# Substitutions in a minibinder against PhzF

The target is the phenazine biosynthesis protein PhzF from Actinomycetes.

Target sequence: MEEPVRRQLAAALRVAPGDIVDACWLVNGPEWIGVLLESAGQVLALEPNHAAMGDLKIGVIGPHAPGAGADFEVRTFLPGDAMAEDPVTGSFNAGAAQWLMGTGRAPEQYVASQGTVLGRAGRIHVSAEGGDIWVGGESTTCIQGTVLL

Starting minibinder sequence: DFHYFKAGSPNVQVKETKDTVEVTVFHGDGFSKPILVLKAKKGERIADISVAVPEGADPNFTITLRRL

Predicted starting complex, target first:
Amino acid sequence: MEEPVRRQLAAALRVAPGDIVDACWLVNGPEWIGVLLESAGQVLALEPNHAAMGDLKIGVIGPHAPGAGADFEVRTFLPGDAMAEDPVTGSFNAGAAQWLMGTGRAPEQYVASQGTVLGRAGRIHVSAEGGDIWVGGESTTCIQGTVLL
Amino acid sequence: DFHYFKAGSPNVQVKETKDTVEVTVFHGDGFSKPILVLKAKKGERIADISVAVPEGADPNFTITLRRL
């Protein structure tokens, strides 16, 4: 990843450049930038600088300690007139799984926690099976019925 | 209930058996927004429909059906 982009990420996340363990473009360029930090605590402590983001879609992931109830913490930040943070982001978690499993940094099954800072309990279950990566989790049916086609 | 999508796949998944078709739509960017499931027997004009919200996602949503 180019040095100017790494400096922009550090500025946008308000971290030292050395705090970024790795960073990667996910899914054919500017769809997401994935950022790996050393810990879930660092992810939870982030206070992003919206003005420094430009047009970057930034997803951040960091490992929890064993026994924490989830394996990784995830936060996603979207650009725009005002910065938005998503409580659950399937596309980022899918891209991060491909990246971190492909680099030996994630197990073949894990749970990511997302939305914690927003007061949401996002739980994204990731499983590698037969050369495919499956991403999803629990959901609550809120509408059920029939429709005429 | 659990819903999964395959990384790198389109947001619409179709499962077809001899007798049934099931369409699952992961609105937006996968497991982020309400999930729409339609299931029907082939040759019938009635489908079961359900909408499910992923754990932790925003529970407030609007569904609008429009003729294209």
């Amino acid at each position: 990843m180019e040095e100017p982009v790494r400096r922009q990420l550090a500025a946008a996340l308000r971290v030292a450049p050395g705090d970024i363990v790795d960073a990667c473009w996910l899914v054919n360029g500017p769809e997401w930038i994935g950022v790996l930090l050393e810990s879930a605590g660092q992810v939870l402590a982030l206070e992003p600088n919206h003005a420094a983001m430009g047009d970057l879609k930034i997803g951040v992931i960091g490992p929890h300690a064993p026994g924490a109830g989830a394996d990784f913490e995830v936060r996603t930040f979207l650009p725009g007139d005002a910065m938005a943070e998503d409580p659950v982001t399937g596309s980022f978690n899918a891209g991060a799984a491909q990246w971190l499993m492909g680099t030996g940094r994630a197990p073949e099954q894990y749970v990511a926690s997302q939305g914690t800072v927003l007061g949401r309990a996002g739980r994204i279950h990731v499983s590698a099976e037969g050369g495919d990566i499956w991403v999803g989790g629990e959901s609550t049916t809120c509408i059920q019925g029939t429709v005429l086609l | 209930d659990f819903h999964y999508f395959k990384a790198g796949s389109p947001n619409v998944q179709v499962k077809e058996t001899k007798d049934t078709v099931e369409v699952t739509v992961f609105h937006g960017d996968g497991f982020s927004k309400p999930i729409l499931v339609l299931k029907a027997k082939k040759g019938e004009r009635i489908a079961d429909i359900s909408v499910a919200v992923p754990e932790g996602a925003d529970p407030n949503f609007t569904i609008t059906l429009r003729r294209l």

All structures here are computed rather than measured, so every effect on binding is a prediction.

## 1. F31->M/I49->L

Once the binder carries F31->M/I49->L, binding is expected to stay level with the reference, the best design so far, here the starting one. In a binder loop, M31 keeps F31's packing on target V88 and G136 and reaches I124, but loses the backbone hydrogen bond to G90. In binder strand 5, L49 retains its backbone bond to target G145 while its packing shifts from G145 and T146 to V147. Neither substitution is kept.

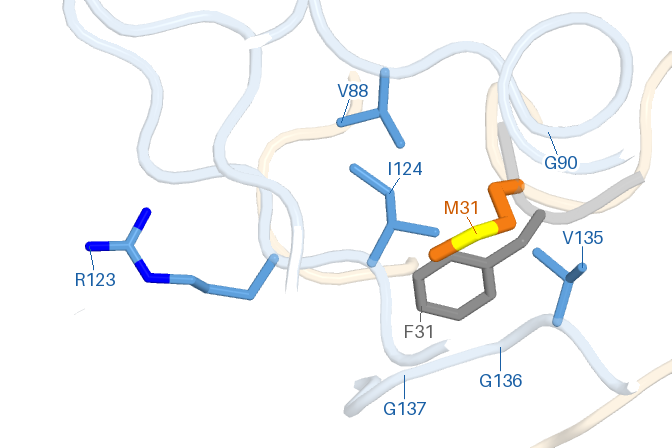
F31->M, with the old side chain gray, the new one orange, and target residues including V88, I124 and G136 blue. In every panel, a dashed line is a polar contact in that particular model; the description keeps to bonds found in a majority of the models.

## 2. D29->E/A47->P

Variant D29->E/A47->P is predicted to behave as a severely compromised binder. In the reference, binder loop residue D29 hydrogen-bonds to target S91, and binder A47 pairs its backbone with target V147. The variant cannot be placed reliably and is discarded. Proline lacks an amide hydrogen and may break the strand pairing, while the longer glutamate may fit the loop poorly.

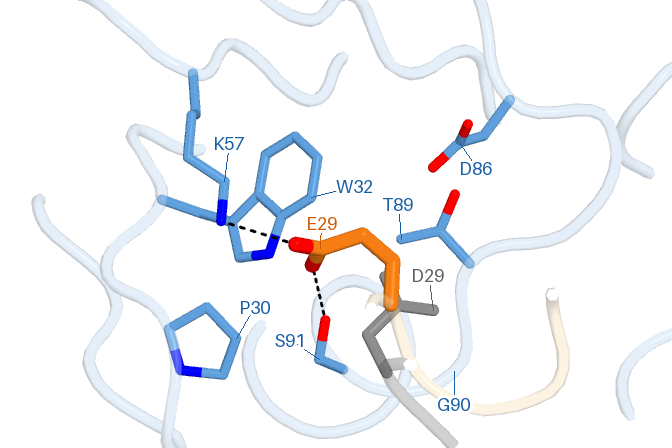
D29->E near target D86, T89, G90 and S91.

## 3. F5->L/F31->D

For F5->L/F31->D, we expect weaker binding than the reference's. In binder strand 1, L5 keeps the backbone bond to target V135 but loses the ring's packing on G90, A94 and V135. Binder D31 hydrogen-bonds to the backbone of target G90 and S91 and gives up packing on V88, G136 and G137. Lost nonpolar contact at either position could explain the decline, and the reference stands.

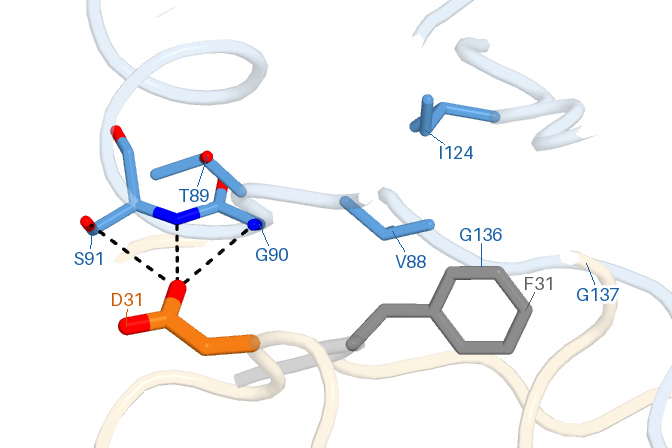
F31->D beside target V88, G90, S91 and G136.

## 4. D1->H/H3->Y

With D1->H/H3->Y in place, predicted binding stays level. Binder H1 loses the aspartate's hydrogen bond to target T141 and gains one to E138, while binder Y3 packs against target S139 where histidine hydrogen-bonded. Backbone pairing with target S139 and G137 persists, suggesting that it matters more than these side chains. The pair is not adopted.

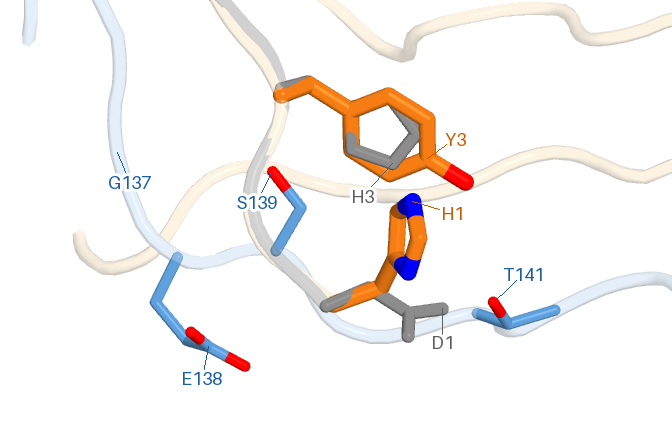
D1->H/H3->Y along target G137, E138, S139 and T141.

## 5. D29->E/F31->N

We read D29->E/F31->N as a large predicted loss for binding. No dependable pose emerges, so the new contacts are unknown. Binder N31 puts a polar amide where phenylalanine lay against target V88, G136 and G137, and binder E29 may disturb the bonds to target S91. D29->E also appears in variant 2, which casts suspicion on it without isolating it. Both substitutions are dropped.

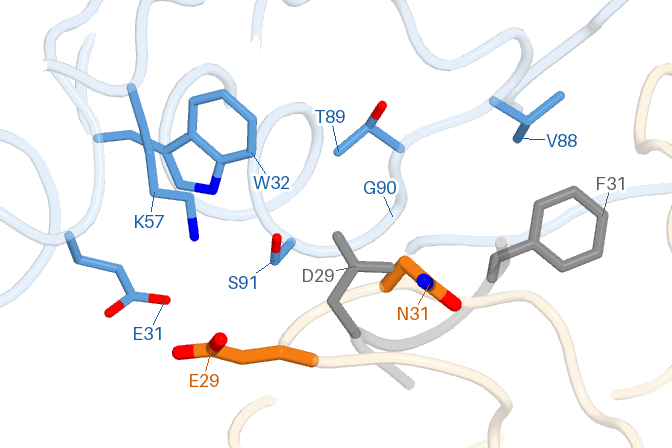
D29->E/F31->N laid onto the earlier design's pose, near target V88, T89, G90 and S91.

## 6. I46->E/I49->L

If the binder takes on I46->E/I49->L, its modelled engagement with the target is preserved. Binder position 46, in strand 5, trades packing on target L148 for packing and a hydrogen bond with T146. Binder L49 again shifts toward target V147. These exchanges appear to balance, and the reference is unchanged.

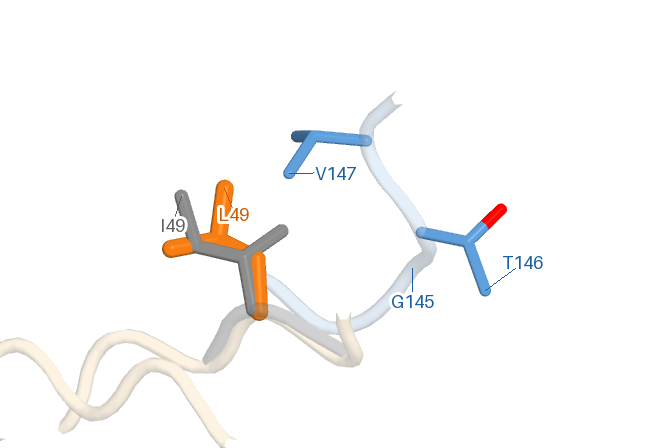
I49->L beside target G145, T146 and V147.

## 7. Y4->R/I46->E

Once Y4->R/I46->E is introduced, binding is expected to match the reference's. Binder Y4, in strand 1, lies across target H125, W134, V135 and G136. Arginine keeps only the W134 packing but adds a salt bridge to target E129, which may compensate. Binder E46 again moves from target L148 to T146. The variant is not carried forward.

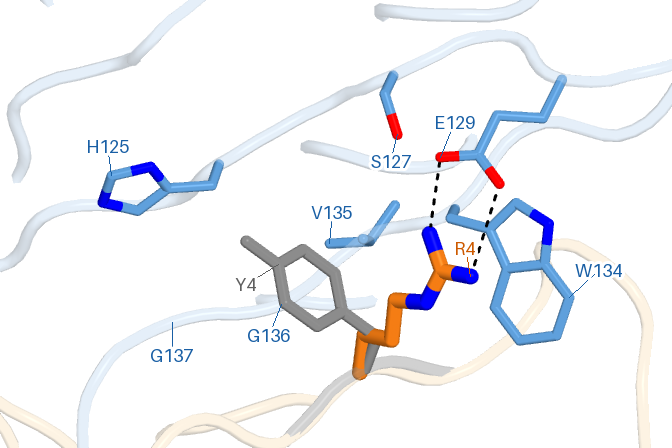
Y4->R among target H125, E129 and W134.

## 8. D1->P/F31->L

Variant D1->P/F31->L is predicted to behave as an improved binder. Binder P1 loses the hydrogen bond to target T141 but keeps its backbone pairing with S139 and bonds further to that residue. Binder L31 leaves target V88, G90 and G137, keeps G136 and reaches I124. Leucine may suit this nonpolar patch, although methionine also reaches it in variant 1 without a gain, and proline may contribute. This variant becomes the reference.

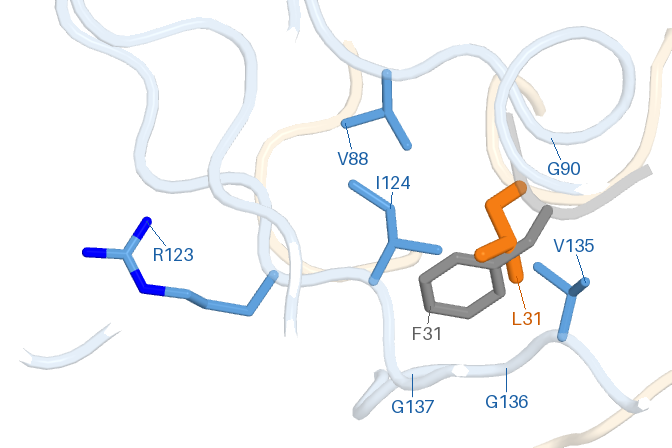
F31->L near target V88, I124 and G136.

## 9. Y4->R/A52->H

For Y4->R/A52->H, we expect stronger binding than the reference's. Binder R4 keeps the packing on target W134 and exchanges G136 contact for the E129 salt bridge. In binder strand 5, A52 only grazes the target, whereas H52 packs against and hydrogen-bonds to target T141. Since variant 7 contains Y4->R and is level, histidine is the likelier source of the gain, though the backgrounds differ. Both substitutions enter the reference.

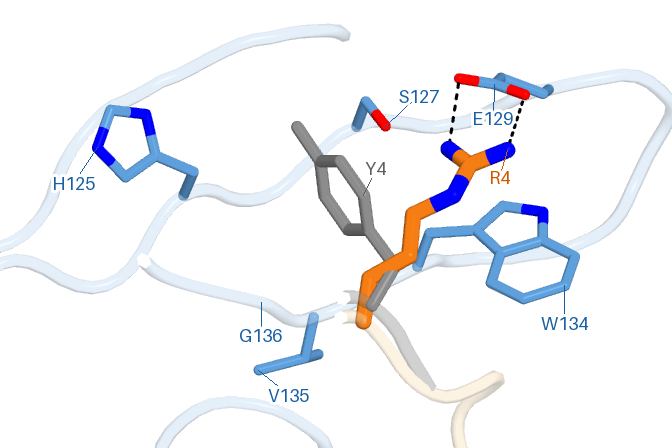
Y4->R beside target E129, W134 and G136.

## 10. G30->F/A47->L

With G30->F/A47->L in place, predicted binding rises. Binder loop residue G30 has no stable target contact, and F30 only brushes target G90 and S91. Binder L47 keeps the backbone bond to target V147 but loses alanine's packing on L149. These contacts do not explain the gain, which may be indirect: binder D48 now hydrogen-bonds to target T146, and binder S50 and E55 pack against target Q144 and E138, respectively. The variant becomes the reference.

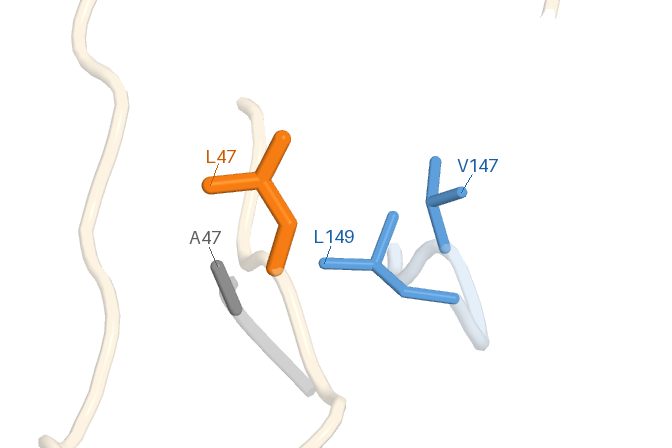
A47->L beside target V147 and L149.

## 11. R45->W/V53->T

We read R45->W/V53->T as neutral for predicted binding. In a binder loop, W45 retains packing and backbone pairing with target L149, losing arginine's side-chain hydrogen bond. Binder T53 stays paired with target T140 but no longer packs on C142. The preserved backbone bonds may explain the tolerance. Neither substitution is retained.

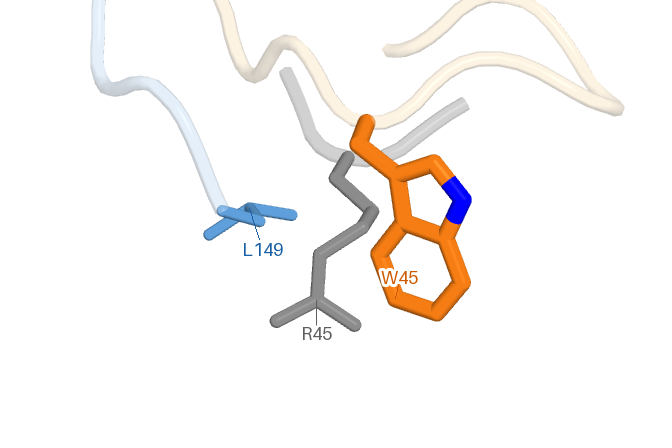
R45->W next to target L149.

## 12. F5->K/H52->A

If the binder takes on F5->K/H52->A, its engagement is predicted to be impaired. Binder K5 holds the backbone bond to target V135, but its charged, flexible side chain does not replace the ring's packing on G90, A94 and V135. Binder A52 gives up histidine's hydrogen bond and packing with target T141. Either loss could be responsible, and the reference stands.

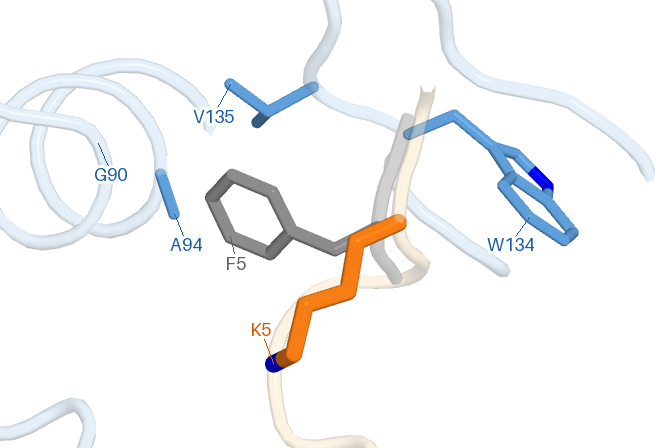
F5->K facing target G90, A94 and V135.

## 13. F2->H/S32->P

Once F2->H/S32->P is introduced, binding is expected to decrease sharply relative to the reference. Binder F2, in strand 1, covers target H125, G136, G137 and E138, whereas the more polar histidine makes only glancing contact. Binder P32 packs on target V88 more than serine does, but may distort its loop, where binder D29 loses a hydrogen bond to target G90. The variant is discarded.

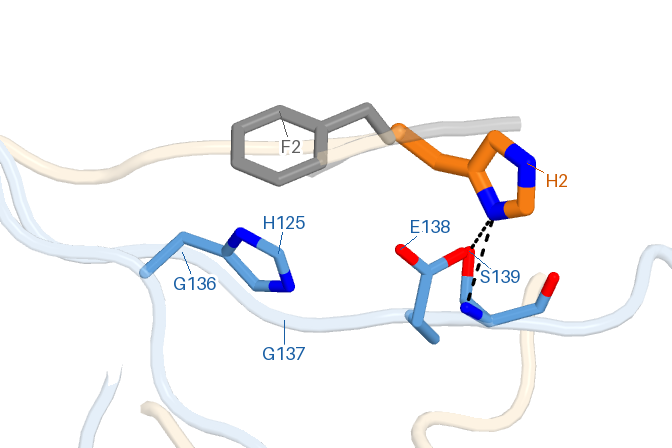
F2->H near target H125, G137 and E138.

## 14. A7->M/D29->N

Variant A7->M/D29->N is predicted to bind about as well as the reference. Binder M7, just past strand 1, keeps its contacts with target I133 and extends to A94 and Q98. Binder N29 removes a like-charge approach to target D86 and has backbone bonds to G90 and S91, but loses aspartate's side-chain hydrogen bonds. Gains and losses may cancel, and the pair is not kept.

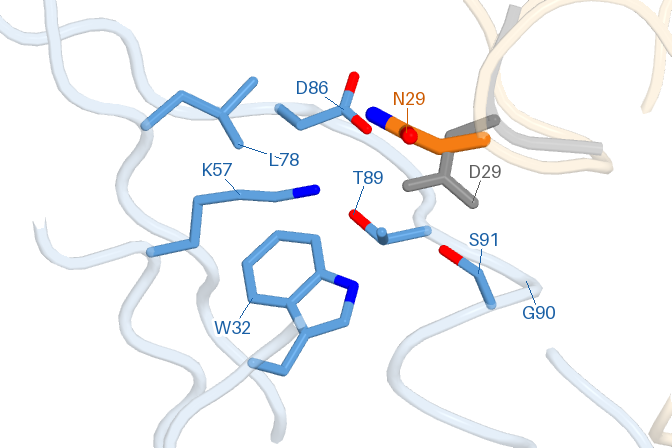
D29->N near target D86, T89, G90 and S91.

## 15. F2->L/S50->T

For F2->L/S50->T, we expect weaker binding than the reference's. Binder L2 touches the same target residues as phenylalanine, and binder T50 still packs on target Q144, although binder P1 loses a hydrogen bond to target S139. The contacts explain little; a flat ring may simply cover target G136 and G137 better. The reference is unchanged.

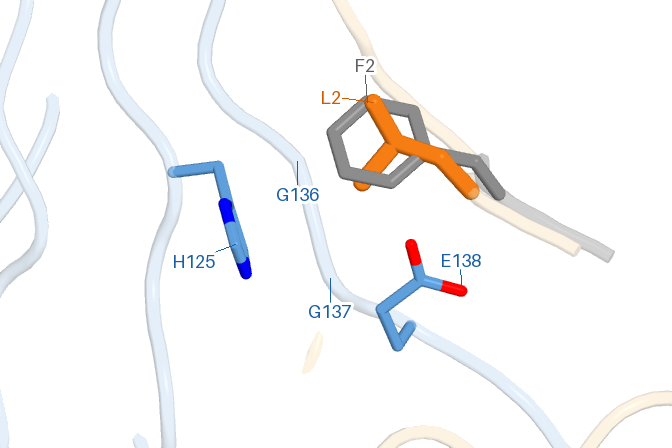
F2->L against target H125, G136, G137 and E138.

## 16. K6->E/I49->V

With K6->E/I49->V in place, predicted binding falls steeply. In the reference, binder K6 in strand 1 packs on target W134 and forms a salt bridge with D132, while binder I49 packs on target V147. The variant has no trustworthy placement and is dropped. Repulsion between the new glutamate and target D132 is a plausible cause, though the shorter valine may also cost packing.

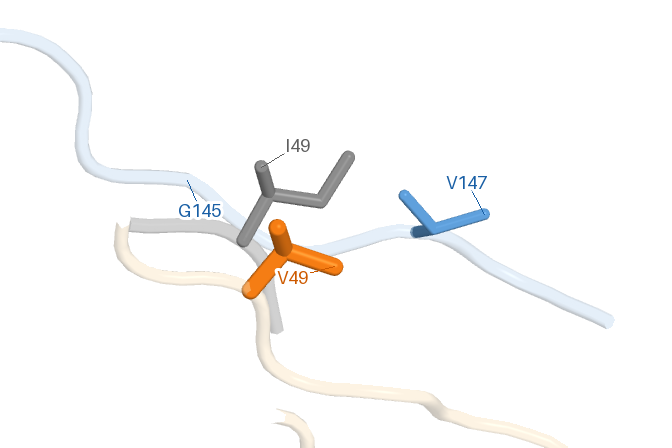
I49->V beside target G145 and V147.

## 17. F5->M/P59->E

We read F5->M/P59->E as a predicted loss for binding. Binder M5 is nonpolar and keeps the backbone bond to target V135, yet loses the packing on G90, A94 and V135. Binder loop residue P59 only skims target R120, and glutamate there makes no lasting contact, so the missing ring is the likelier cause. Neither substitution is adopted.

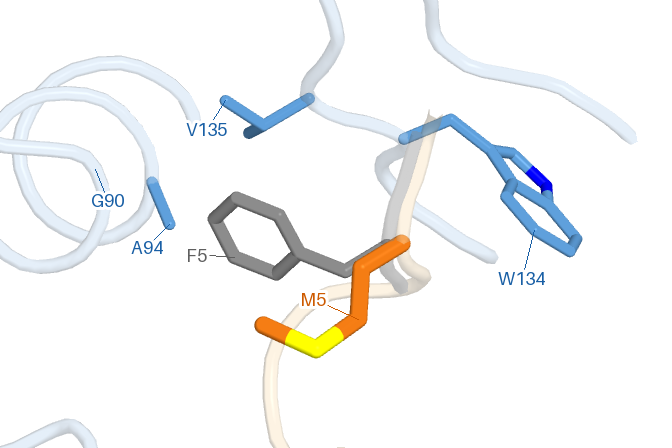
F5->M near target G90, A94 and V135.

## 18. F5->V/R45->I

If the binder takes on F5->V/R45->I, its engagement is expected to be impaired. Binder V5 remains paired with target V135 but appears too short to reproduce phenylalanine's packing. Binder I45 loses a side-chain hydrogen bond to target L149, keeps the backbone bond and packing, and adds contact with L148. Since variant 11 tolerates losing that arginine, binder position 5 is the more probable cause. The reference stands.

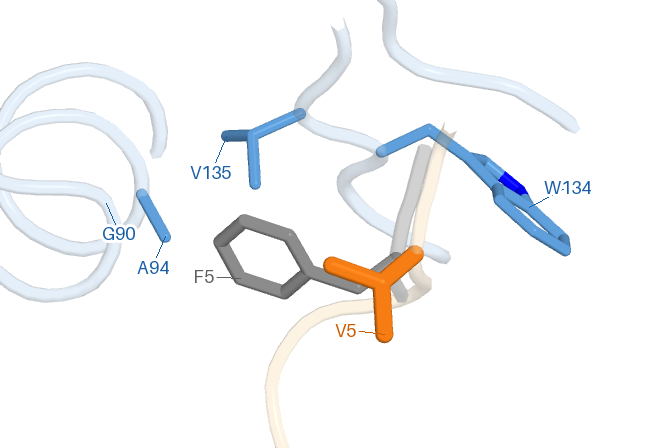
F5->V opposite target G90, A94 and V135.

## The resulting design

The best design is variant 10, which carries D1->P/Y4->R/G30->F/F31->L/A47->L/A52->H and is predicted to bind far better than the starting design.

Final sequence: PFHRFKAGSPNVQVKETKDTVEVTVFHGDFLSKPILVLKAKKGERILDISVHVPEGADPNFTITLRRL

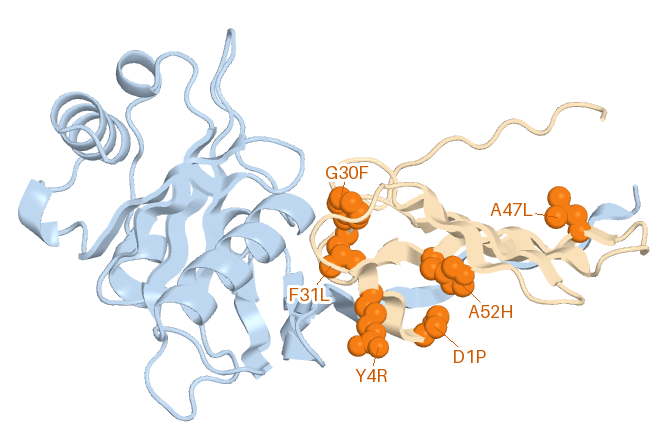
The final complex, with the target pale blue, the binder pale orange, and side chains that differ from the start as orange spheres.

## What the target wants from a binder

The predictions favor backbone pairing along two binder strands: strand 1 and the adjoining A7 against target I133 to S139, and strand 5 against target T140 to V147. On strand 1, they favor phenylalanine at binder position 2, over target G136 and G137, and at position 5, against target G90, A94 and V135. Every variant replacing either ring fares worse, though always alongside a second substitution. Positive side chains suit binder position 6, opposite target D132, and, less decisively, position 4, opposite target E129.

Elsewhere on the binder, the predictions favor aspartate or asparagine at 29, a nonpolar side chain such as leucine at 31, and histidine at 52 to reach target T141. Binder positions 1, 3, 7, 45, 46 and 53 appear more permissive, and 49 accepts leucine as well as isoleucine. The binder changes to avoid, all inferred from paired substitutions, are loss of F2 or F5, glutamate at 6 or 29, small polar side chains at 31, and proline at 32 or 47.